Side-chain swaps in a nanobody directed at KhpA

The site on KhpA, an RNA-binding protein from Bacilli, posed a mixed chemical problem: a binder had to cover aliphatic side chains, satisfy exposed backbone groups and accommodate both acidic and basic neighbours. All structures and binding effects described here were inferred by computation, and none was measured.

Target sequence: MTDVKELIIAIVQPLVEHPQDVKLTEHETERFMEFDLKVNPADIGRVIGKQGRIAQSIRTIVYSVKAPYAKRVRLNIVDA

Starting nanobody, the first running best: QVQLVESGGGLVQPGGSLRLSCAASGRGVDKIMINWVRQPPGKGLEWVSGISSKTKITTYADSVEGRFTIIRDNDKKMVYLQMTSLKTEDTAVYYCAKGIPLTDGSDLDYEGQGTQVTVSS

This is the structural model for those sequences.
């Protein structure tokens, strides 16, 4: 069984300058189990990637995970 | 919850330009990254571009870099996609989304109707 929160954090922390500021909040909505990824503002560019390549990789990995949740999984990136 | 409404699509010739609009509302919308994704005819979703909230960091898919510009106006709660040098392969329904949607498109029913862009000679 794959823990989606641990997987996302494990991908993101090595990519950023401030790994201690990486936080992931899980919340359920009517249709989704949502994960809000917060990073230091200085690291947002690293997480997105200049050509979107990093965000695309995170999206692909999250999409491929068979989560234990009944609802579909969604990843949001927040900067506040 | 966040609500996103797309507009501005249309029929254009190759090489033409078009600007899409995304009206954003709801609690917390000012804190989230907003993305443009598209669904070409008979295909899955393709991420196009994204823009962060306060830092306004922009990202683009390789296929659109240099041709598309994403712009965010937090005071008006609007995100725009300025498209230039349009190609026939840019033909798709375009959606703005707060999350990273799954490739089968099933979660787009909750974001909005999308706006059709058709690039045809």
């Amino acid at each position: 069984m794959t823990d989606v929160k641990e997987l996302i954090i494990a991908i993101v922390q090595p990519l950023v300058e401030h790994p201690q500021d990486v936080k992931l909040t899980e919340h359920e909505t009517e249709r989704f189990m949502e994960f809000d990824l917060k990073v230091n503002p200085a690291d947002i560019g690293r997480v997105i990637g200049k050509q979107g390549r990093i965000a695309q990789s995170i999206r692909t990995i999250v999409y491929s995970v068979k989560a234990p949740y009944a609802k579909r999984v969604r990843l949001n990136i927040v900067d506040a | 919850q966040v609500q996103l409404v797309e507009s501005g699509g249309g029929l254009v010739q190759p090489g033409g330009s078009l600007r899409l609009s995304c009206a954003a509302s709801g609690r917390g919308v000012d804190k989230i990254m907003i993305n443009w994704v598209r669904q070409p005819p008979g295909k899955g979703l393709e991420w196009v571009s994204g823009i962060s909230s306060k830092t306004k960091i922009t990202t683009y898919a390789d296929s659109v870099e240099g041709r598309f510009t994403i712009i965010r106006d937090n005071d008006k709660k609007m995100v725009y996609l300025q498209m230039t040098s349009l190609k026939t392969e840019d033909t798709a329904v375009y959606y703005c989304a707060k999350g990273i949607p799954l490739t089968d498109g099933s979660d787009l029913d909750y974001e909005g109707q999308g706006t059709q862009v058709t690039v045809s000679s």

1. I32G/I100A shortened two binder isoleucines: I32, which grazed target I77 and V78, and I100, which lay against target R59. Predicted affinity decreased, and the swaps were dropped. No reliable pose emerged, possibly because nonpolar surface had been lost or glycine had loosened the loop.

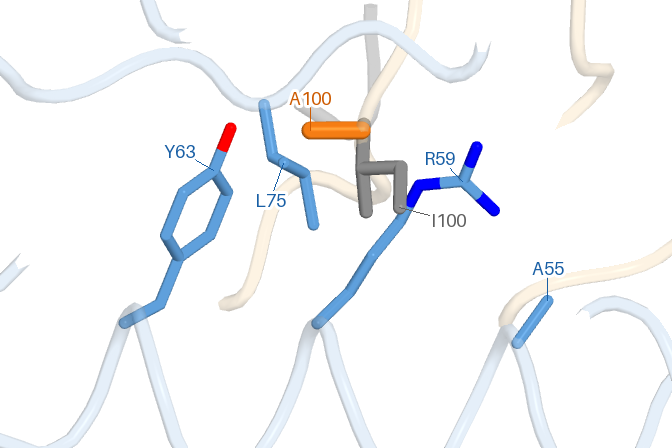
I100A near target A55, R59, Y63 and L75, with the old side chain gray, the new one orange and target residues blue. In every panel, a dashed line is a polar contact in that particular model; the text follows the consensus of the predictions, so the two can differ.

2. S53Y/T59V replaced S53, whose backbone hydrogen-bonded to target D79, and T59, which touched target I48. The mutant ranked lower than the start and could not be placed with confidence. Tyrosine may have crowded the loop beside the aspartate, although neither swap was tested alone.

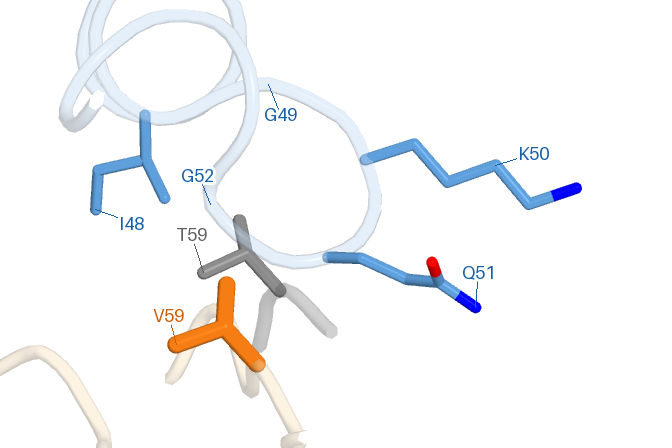
T59V beside target I48 through G52.

3. S52L/I100A altered S52, marginally in contact with target I44 and D79, and I100, the neighbour of target R59. Predicted affinity fell, so the start was retained. The binding geometry was uncertain, but a second loss involving alanine suggested that binder position 100 needed more than a methyl group.

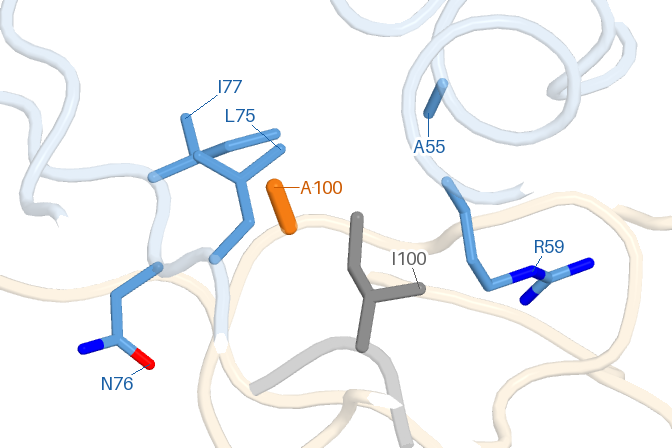
I100A, with the mutant laid onto the earlier design's pose, near target A55, R59 and I77.

4. L102Q/S106Y changed a leucine resting on target Y63 and a serine hydrogen-bonded to target R72. It ranked below the start and gave no dependable pose. Losing either contact, or having to fit a bulky tyrosine, could have been responsible.

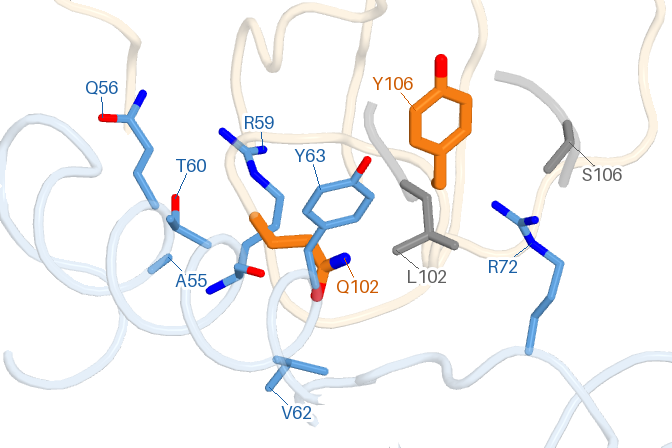
L102Q/S106Y, laid onto the earlier design's pose, near target R59, Y63 and R72.

5. In S53K/Y110F, the original serine bonded through its backbone to target D79, while the tyrosine had no persistent partner. Predicted affinity decreased, and the start remained the running best. No trustworthy pose was found, so there was no evidence that lysine could exploit the nearby negative charge.

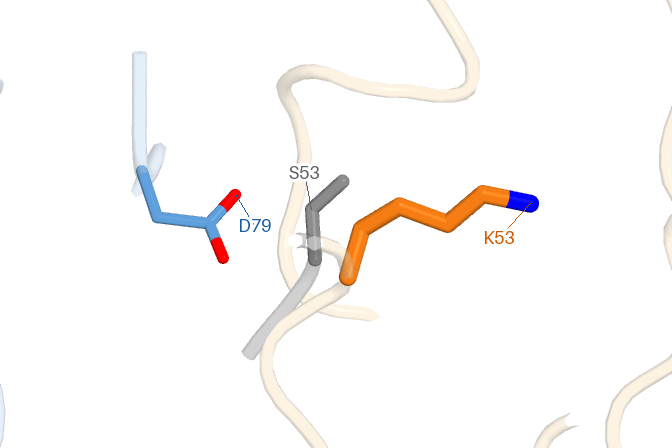
S53K beside target D79.

6. K31V/I100V replaced K31, which shared a backbone hydrogen bond with target D79 and touched target A80, and I100, which met target R59. Predicted affinity increased, making this the running best. V31 kept the lysine's contacts and added target V78. V100 nestled among target A55, Q56, R59, L75 and I77, and its backbone bonded to R59 and the L75 backbone. The smaller branched side chain probably let the loop sit closer, although V31 may also have contributed.

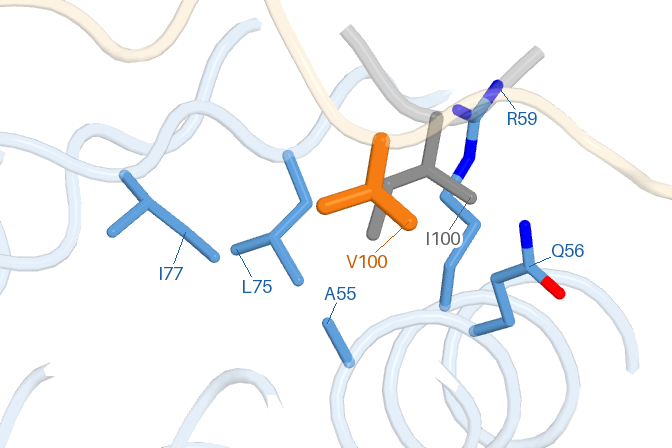
I100V among target A55, Q56, R59, L75 and I77.

7. I32Y/I57F put aromatic rings in place of I32, which skimmed target I77 and V78, and I57, which leaned on target I44. The mutant ranked higher, and both swaps were carried forward. Y32 lay across target D36, N76 and V78 and hydrogen-bonded to D36, while F57 covered target I44, G45 and I48. Tyrosine plausibly suited the partly polar strand surface, and phenylalanine the nonpolar helical patch, where glycine left room for a ring.

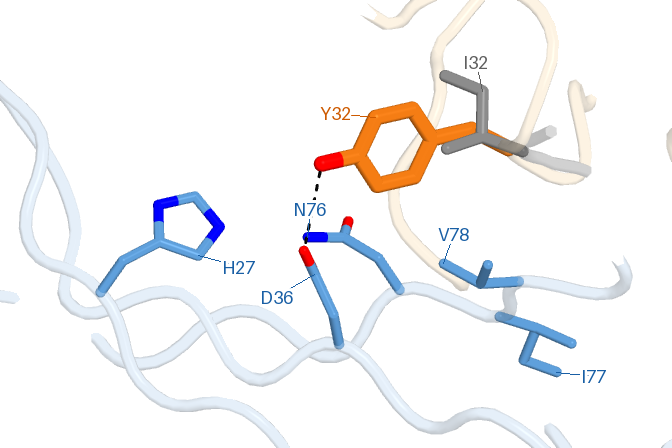
I32Y near target H27, D36, N76, I77 and V78.

8. T55R/D109A replaced T55, which touched target P41 and I44 and bonded to target D79 through both side chain and backbone, and D109, which met target F32 and bonded through its backbone to target R74. Predicted affinity decreased sharply, and the mutant was discarded. Neither new residue held a steady contact, and binder K54 and T59 also lost hydrogen bonds. Arginine may have been too long for the threonine's niche, displacing its neighbours.

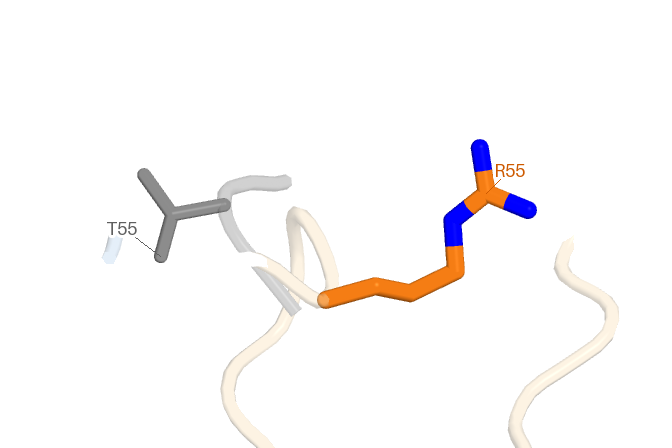
T55R, with the old binder laid onto the new pose and no target residue close enough to draw.

9. V100T/D109S introduced hydroxyls at V100, then seated against target A55, Q56, R59 and I77, and at D109, beside target F32 and R74. This mutant ranked far lower than the running best. T100 bonded to the target I77 backbone and S109 to target R74, but position 100 lost target A55, Q56 and L75, and binder M33 let go of target I77. The new hydrogen bonds apparently did not repay the lost packing and backbone pairing.

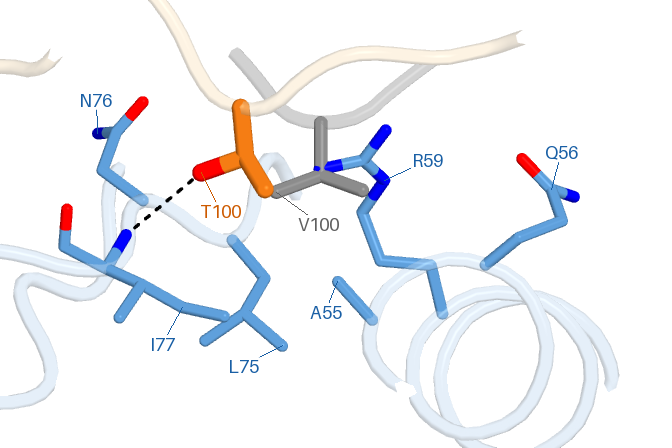
V100T among target A55, Q56, R59 and L75 through I77.

10. V100L/D107G enlarged the same valine and removed the binder's salt bridge to target R59. Predicted affinity declined, and neither swap was kept. L100 still touched target A55, R59, L75 and I77 but lacked valine's backbone hydrogen bonds, and G107 only brushed target R74. Either the missing charge or a loop shifted by leucine could explain the decline.

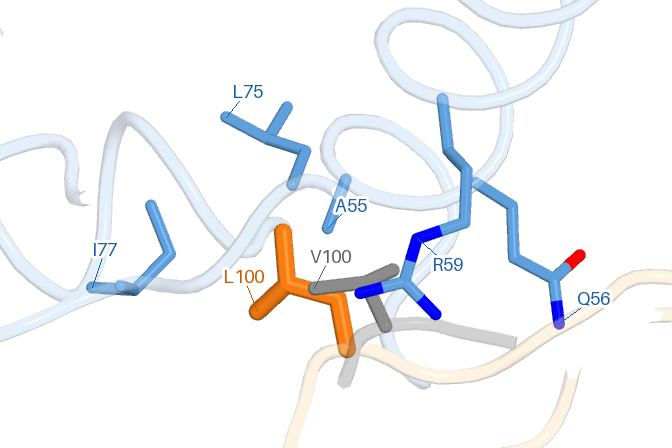
V100L among target A55, Q56, R59, L75 and I77.

11. V31W/S53G changed two residues whose backbones bonded to target D79, with V31 also contacting target V78 and A80. Predicted affinity was essentially unchanged, and the running best stood. Both hydrogen bonds survived, and W31 still touched target A80. These positions seemed to act largely through their backbones.

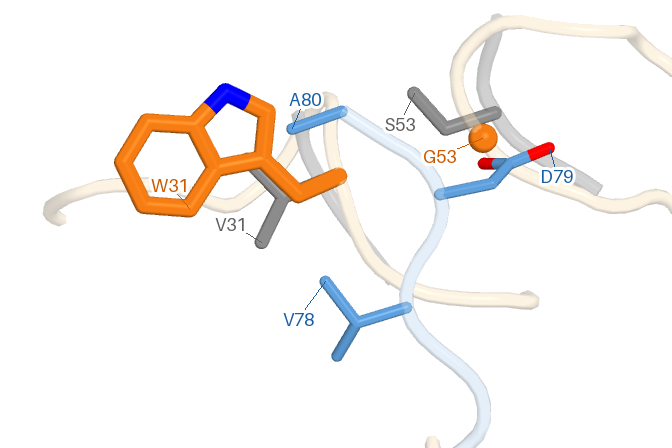
V31W/S53G beside target V78, D79 and A80.

12. K54E/F57P reversed the charge of K54, which touched target D79 and bonded to it through the backbone, and removed the ring covering target I44, G45 and I48. A large decrease in predicted affinity ruled the mutant out. With no credible pose, the cause remained open: repulsion from the aspartate, lost aromatic packing and backbone distortion by proline were all plausible.

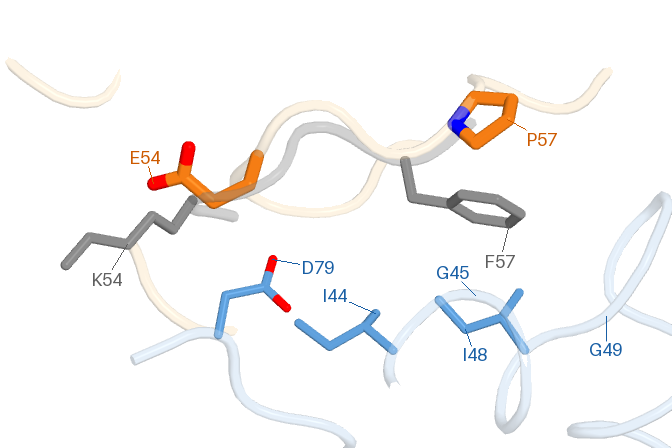
K54E/F57P near target I44, G45, I48 and D79.

13. T59V/L108I altered T59, which touched target I48 and bonded to the backbones of target Q51 and G52, and L108, at the fringe of target R31 and R72. The mutant ranked about level with the running best and was not adopted. V59 rested on target I48 and Q51, while I108 stayed peripheral. The threonine hydroxyl thus appeared dispensable in this background.

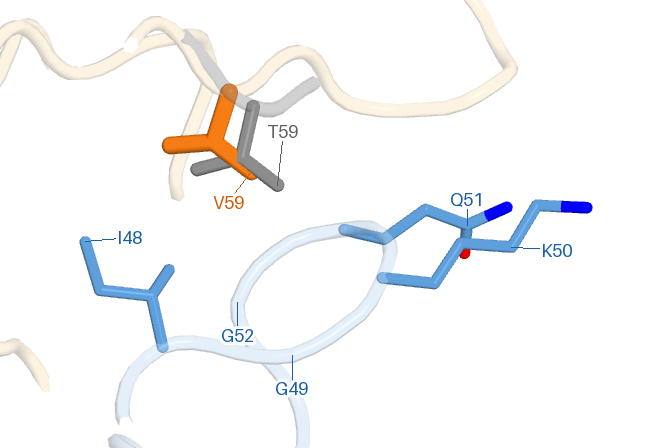
T59V alongside target I48 through G52.

14. V31K/L102T restored lysine where valine met target V78, D79 and A80, and shortened the leucine lying on target R59, T60 and Y63. Predicted affinity increased, and the mutant became the running best. K31 kept valine's contacts and formed a salt bridge with target D36, absent in the starting design. T102 touched target Q56, and binder T59 and Y60 gained contacts with target Q51, although binder M33 lost target I77. The new charge pair and adjusted fit may together have outweighed the losses.

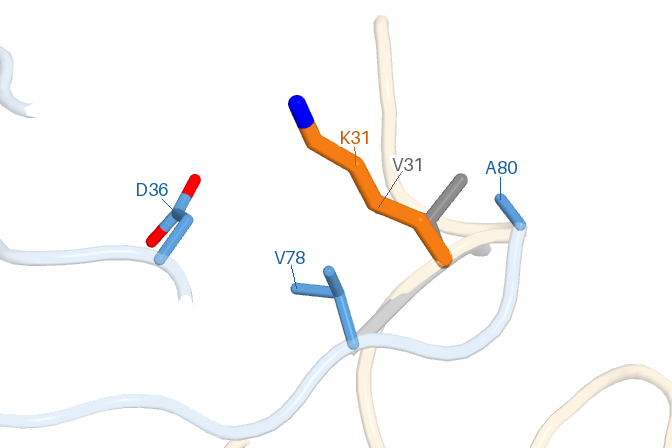
V31K near target D36, V78 and A80.

15. K31I/M33V replaced the lysine paired with target D36 and the methionine reaching target I48. The mutant ranked far lower and was set aside. I31 retained target V78 and A80 but lost both the salt bridge and the backbone bond to target D79, while V33 engaged target I77 instead of I48. Because valine and tryptophan had been tolerated at position 31, lost charge seemed an incomplete explanation, and methionine's reach may also have mattered.

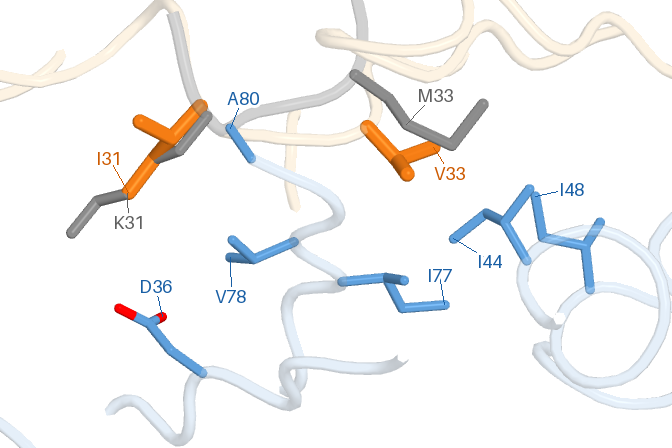
K31I/M33V near target D36, I48, I77, V78 and A80.

16. S53W/F57T exchanged the serine bonded to target D79 and the phenylalanine spanning target I44, G45 and I48. Predicted affinity fell steeply, leaving the running best in place. No pose could be assigned confidently, but the result fitted earlier losses in mutants that enlarged position 53 or removed the ring at 57.

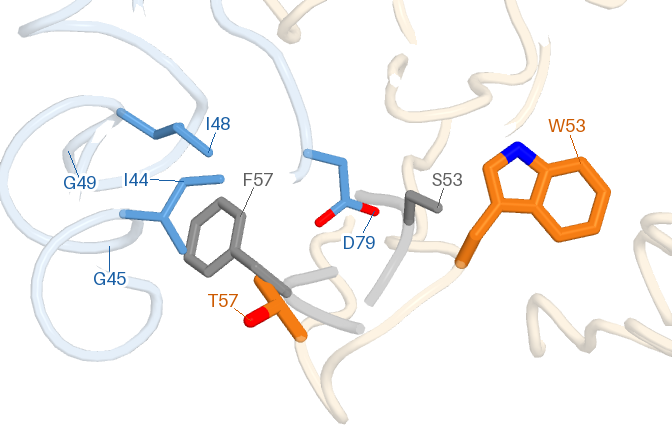
S53W/F57T near target I44, G45, I48 and D79.

The overall best was mutant 14, which differed from the start by I32Y/I57F/I100V/L102T. It ranked far higher than the start, and its interface was predicted with confidence.

Final sequence: QVQLVESGGGLVQPGGSLRLSCAASGRGVDKYMINWVRQPPGKGLEWVSGISSKTKFTTYADSVEGRFTIIRDNDKKMVYLQMTSLKTEDTAVYYCAKGVPTTDGSDLDYEGQGTQVTVSS

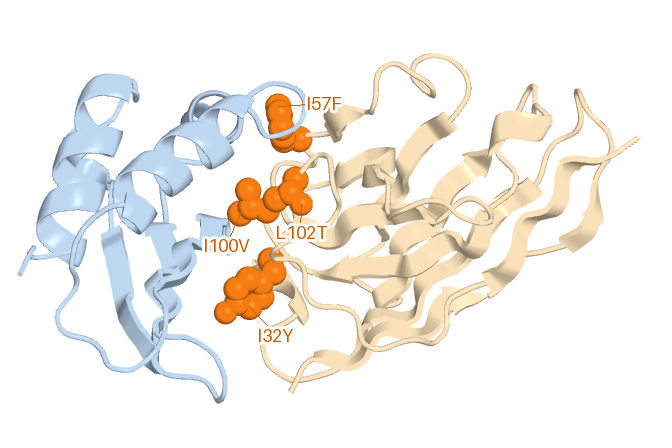
The final complex, with the target pale blue, the binder pale orange and side chains differing from the start as orange spheres.

Taken together, the predictions favored a binder with an aromatic ring at 57 over target I44, G45 and I48, methionine at 33 reaching the same patch, and a compact valine at 100 against target R59 and I77. Around this core, they favored binder K31 and Y32 facing target D36, a loop at 52–55 offering hydroxyl and backbone hydrogen bonds to target D79, and aspartates at 107 and 109 opposite target R59 and R74. Binder position 59 tolerated valine, and 102 accepted threonine.

The predictions argued against bulky residues at binder positions 52, 53 and 55, against alanine, threonine or leucine at 100, and against removing the ring at 57 or the acids at 107 and 109. Since every mutant carried two swaps, each single-position preference remained an inference.